The target was 2-dehydro-3-deoxy-phosphogluconate aldolase, a sugar-catabolism enzyme from Gammaproteobacteria. Its site combined one face of a helix, a short stretch of strand and neighboring loops.

Target sequence: MKNWKTSAEAILTTGPVVPVIVVNKLEHAVPMAKALVAGGVRVLEVTLRTACAMDAIRAIAKEVPEAIVGAGTVLNPQQLAEVTEAGAQFAISPGLTEPLLKAATEGTIPLIPGISTVSELMLGMDYGLKAFKFFPAEANGGTQKRCRRLPGRSLRYVSARPAASLRQTIVTIWR

The starting binder, a 112-residue nanobody: EVQLVESGGGLVQAGGSLRLSCVASGITLEDKFLAWYRQPPGNERDWVATIYDEYTFYADSVKGRFTVSRDNAKNTLYLQMNSLEPEDTATYYCWDITDFIWGQGTLVTVSS

Backbone model:
């Protein structure tokens, strides 16, 4: 993508995991980011599902410059623009739409959209995207069966749910 | 009640070994980003090691000497410390980074 400052592949291959961070209190954002970076985990996905998420992205981008902070749960072009302005270096969406894909091609940070089907993969590729988050979540009929249908090189990243646990999700990079 | 409780600290001779435990109650440690930190006397807390799933990460000062591990069945995080040096003297804390929960700490003293 000609406008992207860094490729999605470069970000996703920086380390072995990409934690999904849910920031419930703004004052936790910087200490959590510093702890993960100290542990060698530099790529951080901050979800937009809490009221302080945007401020958390700003704080991490400003105070933890060694982190590669990005935004998760980006749903539309407006949110993509907002997280970019806040200092996010990448965006992850739970799915894809043509308006979001178009906004991503015109923006400056990579979008890594979620997919569950070959048709969604094809749509993302039509817009020139090469990296995707595969969602073989239990709501879509079981993880193992859907994972085996998508060809390509798979990468792992880690997601965290609020107050619960991190889950590993397969990221597929088509070359 | 949610808490992390460290144990296994004590006095040990330089070159010796110690195993720290961190037992969780009220939460599960499975699928969490967990870390050990240490605070030497009169100093700030320093990162020691992090574990998530099969991935482990270590501070340069402890690589090759310390091993972090987790037993999900016992809901316990471990730190195996070998070849201890006087500079390893500190209060050791476990931290569930995912849930932002600290333990209370256990003191390790390494005598020369």
């Amino acid at each position: 993508m000609k406008n992207w400052k860094t490729s999605a592949e470069a970000i996703l291959t920086t380390g072995p995991v990409v934690p999904v961070i849910v920031v419930n209190k703004l004052e936790h954002a910087v200490p959590m980011a510093k702890a993960l970076v100290a542990g060698g985990v530099r790529v951080l996905e901050v979800t937009l599902r809490t009221a302080c998420a945007m401020d958390a992205i700003r704080a991490i981008a400003k105070e933890v410059p060694e982190a590669i902070v990005g935004a998760g749960t980006v749903l539309n072009p407006q949110q993509l623009a907002e997280v970019t302005e806040a200092g996010a270096q990448f965006a992850i969406s739970p799915g894809l739409t043509e308006p979001l894909l178009k906004a991503a091609t015109e923006g400056t940070i990579p979008l890594i959209p979620g997919i569950s089907t070959v048709s969604e993969l094809m749509l993302g590729m039509d817009y020139g995207l090469k990296a995707f988050k595969f969602f073989p979540a239990e709501a879509n009929g079981g993880t193992q069966k859907r994972c085996r249908r998508l060809p390509g090189r798979s990468l792992r990243y880690v997601s965290a749910r609020p107050a619960a646990s991190l889950r590993q999700t397969i990221v597929t990079i088509w070359r | 009640e949610v808490q992390l409780v460290e144990s296994g600290g004590g006095l040990v001779q330089a070159g010796g070994s110690l195993r720290l435990s961190c037992v969780a109650s009220g939460i599960t440690l499975e699928d969490k980003f967990l870390a050990w930190y240490r605070q030497p006397p009169g100093n700030e807390r320093d990162w020691v090691a992090t574990i998530y799933d099969e991935y482990t990460f270590y501070a340069d000062s402890v690589k090759g000497r310390f091993t972090v591990s987790r037993d999900n069945a016992k809901n316990t995080l471990y730190l195996q410390m070998n070849s201890l040096e006087p500079e390893d003297t500190a209060t050791y804390y476990c931290w569930d980074i995912t849930d932002f929960i600290w333990g209370q700490g256990t003191l390790v003293t390494v005598s020369s």

All structures and binding effects described here were computational predictions, not measurements. Numbering runs sequentially along each chain and follows no antibody scheme. Each variant made one swap in the baseline, the best binder so far, and a swap was carried forward only if it improved the prediction.

## Variant 1: T50→V

The swap T50→V replaced a CDR2 threonine that grazed target G39. Its predicted effect on binding was strongly negative. The binder could no longer be placed reliably. Valine nearly matches threonine in size, so the hydroxyl may have mattered, although the faint original contact did not explain the loss.

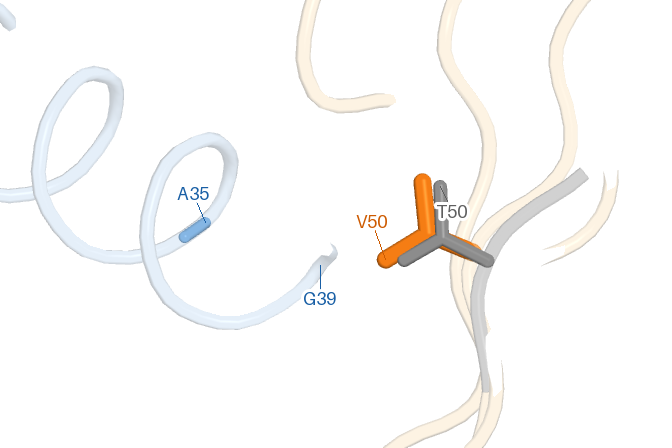
T50→V near target A35 and G39, with the old side chain gray, the new one orange and target residues blue. In every panel, a dashed line is a polar contact in that particular model; some don't hold up in repeat predictions, and the text doesn't count them.

## Variant 2: Y52→I

Y52→I exchanged a CDR2 ring resting on target V158 for a branched aliphatic group. This sequence was predicted to bind more tightly and became the baseline. The binder shifted, I52 brushed target V17, L36 and V41, and binder F33 left target V17. With such light new contacts, the benefit may have come from the repositioning.

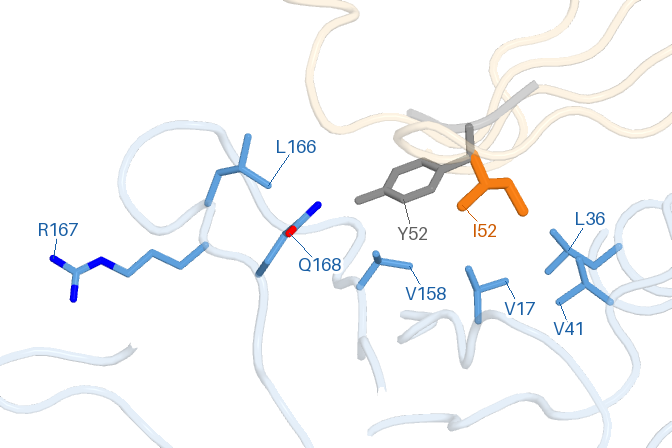
Y52→I with target V17, L36, V41 and V158.

## Variant 3: F100→L

F100→L removed a CDR3 ring that lay against H28, P31 and M32 of the target helix. Placed in the baseline, it shifted predicted binding very unfavorably. No dependable arrangement of the complex emerged. Leucine is also hydrophobic, which suggested that the ring's size or flat shape mattered.

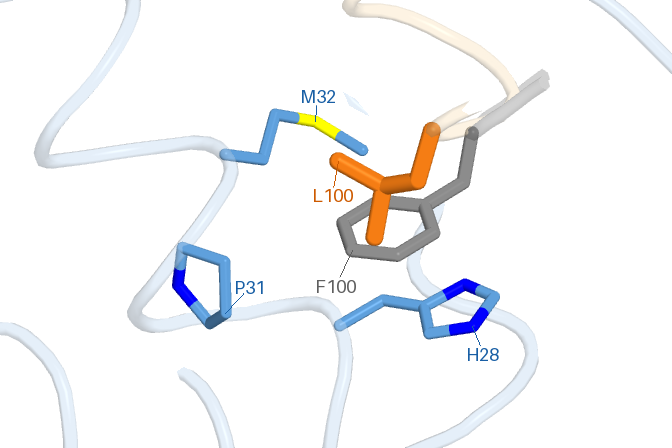
F100→L with target H28, P31 and M32.

## Variant 4: F100→I

F100→I substituted a beta-branched side chain for the same ring on target H28, P31 and M32. This binder was expected to bind less avidly than the baseline. Isoleucine reached the same residues but probably covered them less fully, so F100 stayed. The contacts did not reveal why it fared better than leucine.

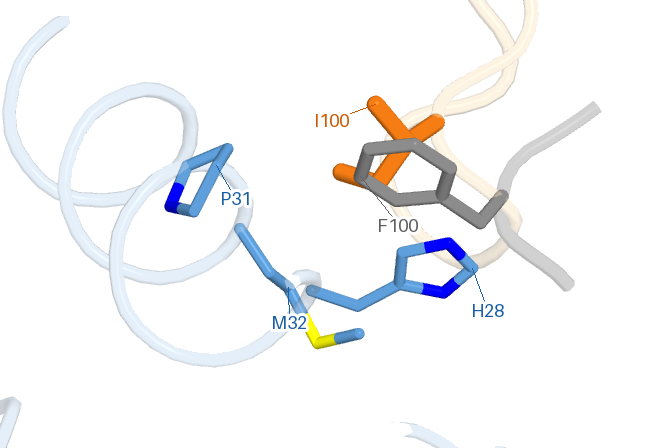
F100→I with target H28, P31 and M32.

## Variant 5: D31→Y

D31→Y changed a CDR1 aspartate that had no lasting contact with the target. Once the swap was made, the modelled interaction was about as strong as before, and D31 was retained. The binder moved, but the tyrosine only skimmed target S159 and A160, presumably burying too little surface to help.

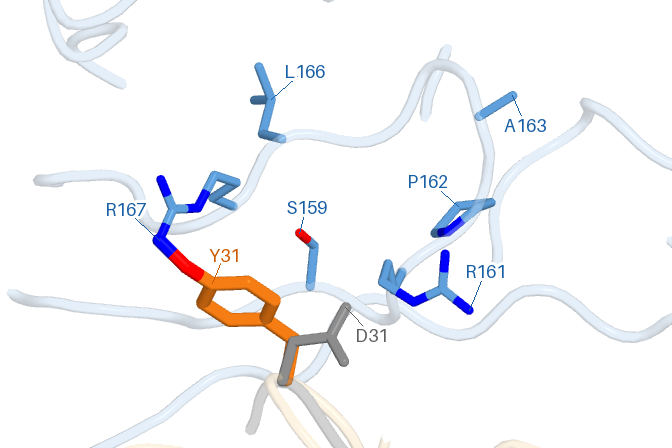
D31→Y near target S159, R161 and P162.

## Variant 6: F33→Y

F33→Y added a hydroxyl to the CDR1 ring that touched target P19 and L36. The computed effect on binding was positive, and the swap joined the baseline. In an adjusted orientation, Y33 lay against target P19 and V20 and hydrogen-bonded to the V20 backbone, while binder W95 reached target P31. The likely advantage was a polar anchor gained without giving up the ring.

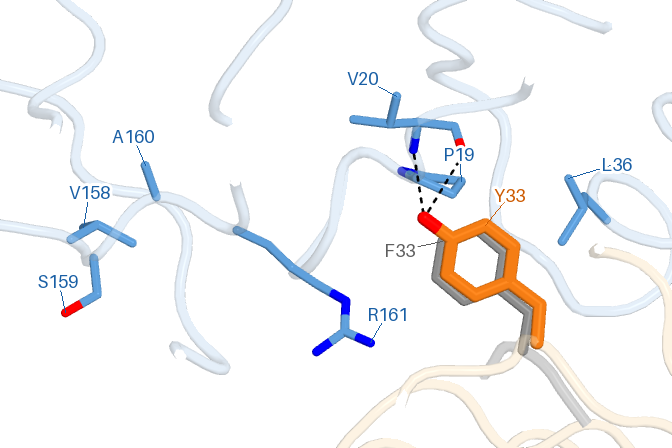
F33→Y with target P19, V20 and L36.

## Variant 7: I97→H

I97→H replaced a CDR3 isoleucine in contact with target M32. The resulting sequence was predicted to bind far more loosely. Its position on the target became uncertain, plausibly because a flat, polar imidazole suited this nonpolar part of the helix poorly.

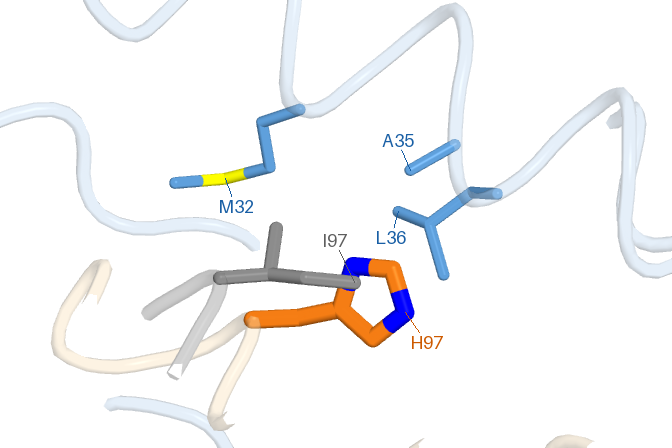
I97→H with target M32, A35 and L36.

## Variant 8: Y33→R

Y33→R removed the tyrosine that covered target P19 and V20 and bonded to the V20 backbone. In the baseline, it moved computed binding sharply for the worse. No convincing complex resulted. Arginine can donate hydrogen bonds, but its flexible, charged side chain probably could not replace a ring against proline and valine.

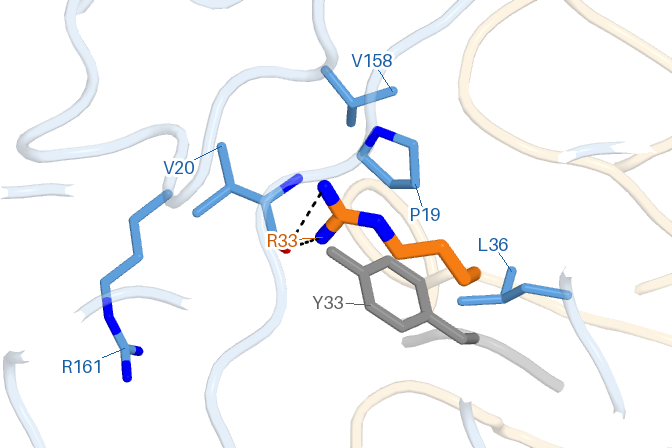
Y33→R with target P19, V20, L36 and R161.

## Variant 9: I52→D

I52→D put a carboxylate where isoleucine had by then settled against target V17. This binder was expected to bind much less avidly than the baseline. It found no well-defined seat, likely because stripping water from a charge beside hydrophobic residues is costly.

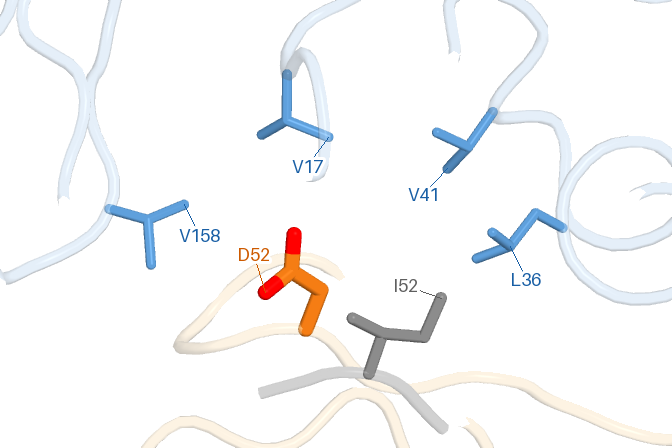
I52→D with target V17, L36, V41 and V158.

## Variant 10: Y55→I

Y55→I shortened a CDR2 side chain that spanned target P16 and V17. With the swap made, the predicted interaction was undermined. I55 kept only P16, the binder shifted, and its W95 lost target P31. The tyrosine's longer reach apparently helped hold the binder along this loop.

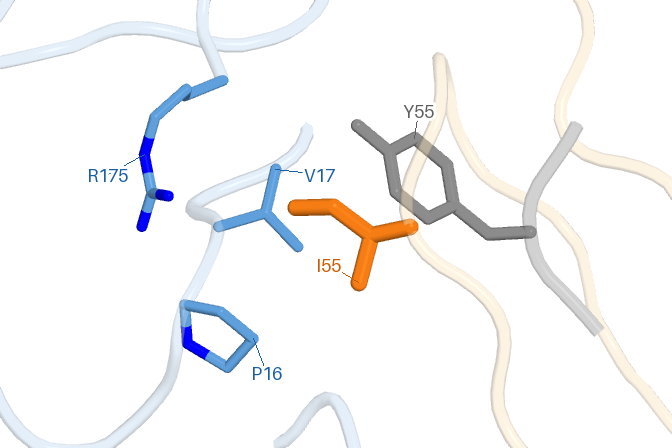
Y55→I with target P16 and V17.

## Variant 11: W95→F

W95→F reduced the CDR3 aromatic group that met target P31 and A35. The effect on predicted binding was positive, and this variant became the baseline. F95 touched only A35, but binder Y33 and I97 both gained contact with target L36. The smaller ring seemed to let its neighbors settle closer to the helix.

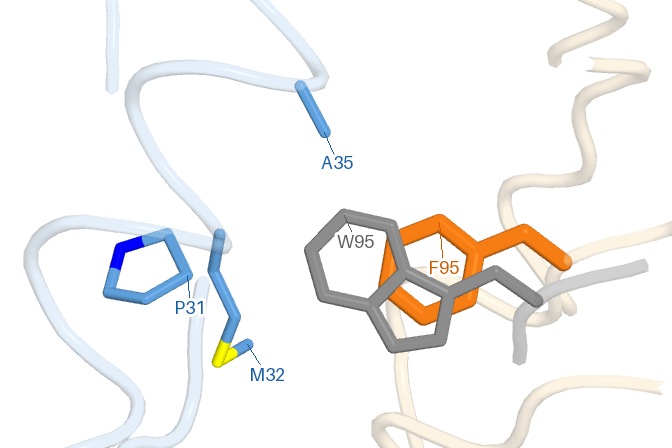
W95→F with target P31, M32 and A35.

## Variant 12: T98→I

T98→I replaced a CDR3 threonine that only just reached target M32. In the model, this sequence bound far more loosely. I98 met target L36, and the displaced binder brought T50 onto target G39 and F57 onto target G40. However, Y33 lost both its packing and its hydrogen bond with target V20, and F57 left target P16. Those losses probably outweighed the additions.

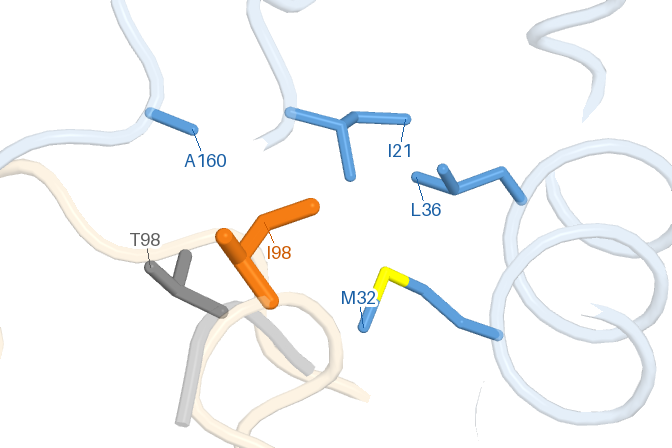
T98→I with target I21, M32, L36 and A160.

## Variant 13: I97→S

I97→S trimmed the isoleucine that now nestled among target M32, A35 and L36. Introduced into the baseline, it shifted predicted binding steeply downward. The complex had no trustworthy geometry, consistent with a small, polar serine leaving the hydrophobic patch unfilled.

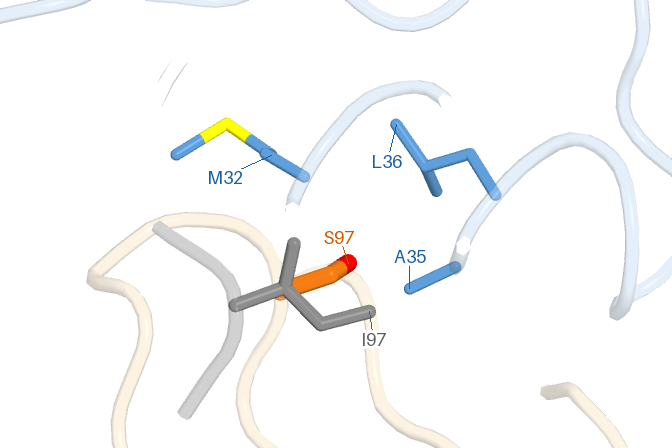
I97→S with target M32, A35 and L36.

## Variant 14: I97→Y

I97→Y enlarged the same side chain on target M32, A35 and L36. The binder was expected to bind far less avidly than the baseline. Y97 kept A35 and L36 but lost M32. As the binder moved, its Y37 hydrogen-bonded to the target A35 backbone, and I52 and F57 met target V17. Meanwhile, Y33 lost packing against target V20 and L36, and F57 left target G39. The ring appeared too bulky to preserve the existing fit.

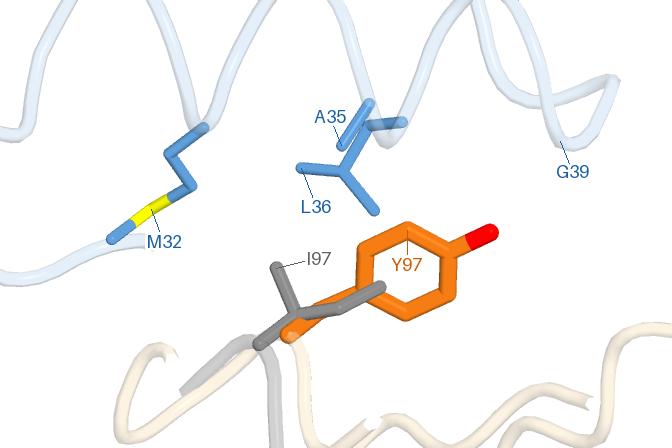
I97→Y with target M32, A35, L36 and G39.

## Variant 15: F57→S

F57→S removed a CDR2 ring that lay across target P16, G39 and V41. Once it was made, the computed interaction was strengthened, and the swap entered the baseline. S57 hydrogen-bonded to the target G39 backbone, as did binder Y55, which also gained target V41. Glycine leaves its backbone accessible, and the small serine probably exploited this while making room for Y55.

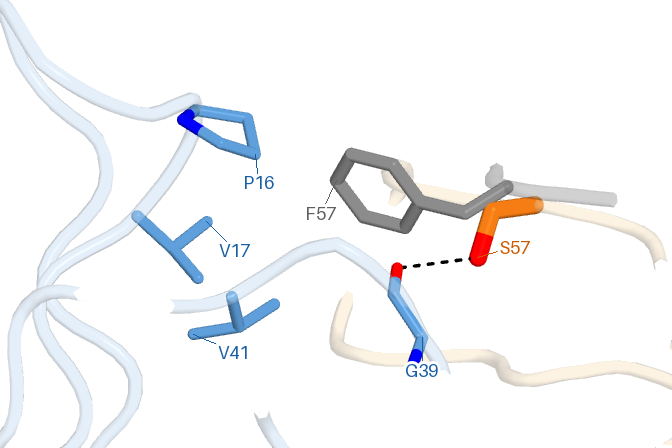
F57→S with target P16, V17, G39 and V41.

## Variant 16: D53→F

D53→F replaced a CDR2 aspartate that leaned on target V158. The predicted effect on binding was roughly neutral, so D53 remained. The phenylalanine rested on target A160 instead, apparently trading one contact for another of similar value.

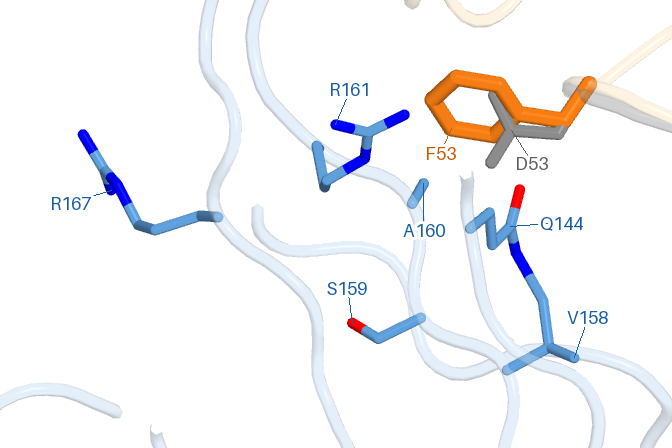
D53→F with target V158, A160 and R167.

## The resulting design

The best design combined Y52→I, F33→Y, W95→F and F57→S. It was predicted to bind far better than the starting nanobody, and its interface was modelled with confidence.

Final sequence: EVQLVESGGGLVQAGGSLRLSCVASGITLEDKYLAWYRQPPGNERDWVATIIDEYTSYADSVKGRFTVSRDNAKNTLYLQMNSLEPEDTATYYCFDITDFIWGQGTLVTVSS

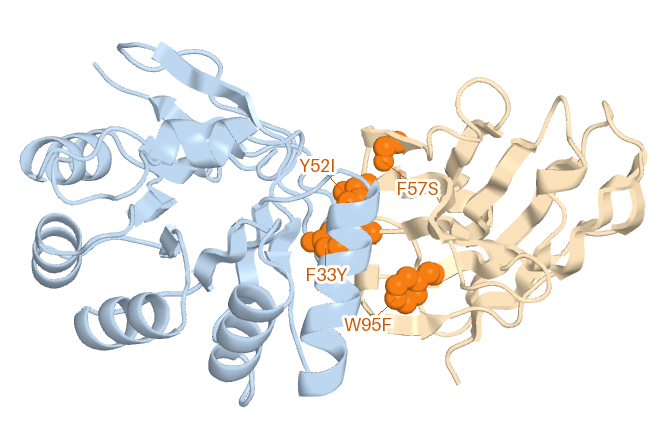
The final complex, with the target pale blue, the binder pale orange and side chains that differ from the start as orange spheres.

The predictions favored closely fitted hydrophobic side chains along the target helix. Binder F100 covered target H28, P31 and M32, I97 fitted against M32, A35 and L36, and phenylalanine suited position 95 better than tryptophan beside A35. Framework W47, never varied, covered target A38 and G39.

Where the target offered backbone, the predictions favored hydroxyl groups. Binder Y33 bonded to target V20 and A160 while lying against P19 and L36, and binder Y55 and S57 bonded to target G39. Position 52 did best with an aliphatic side chain beside target V17. Binder E54 formed a salt bridge with target R167, although its contribution went untested.

Aromatic rings at binder positions 31 and 53 brought no clear gain. The predictions argued against arginine at 33, aspartate at 52, aliphatic replacements for the rings at 55 and 100, polar or oversized residues at 97, and nonpolar replacements for the threonines at 50 and 98.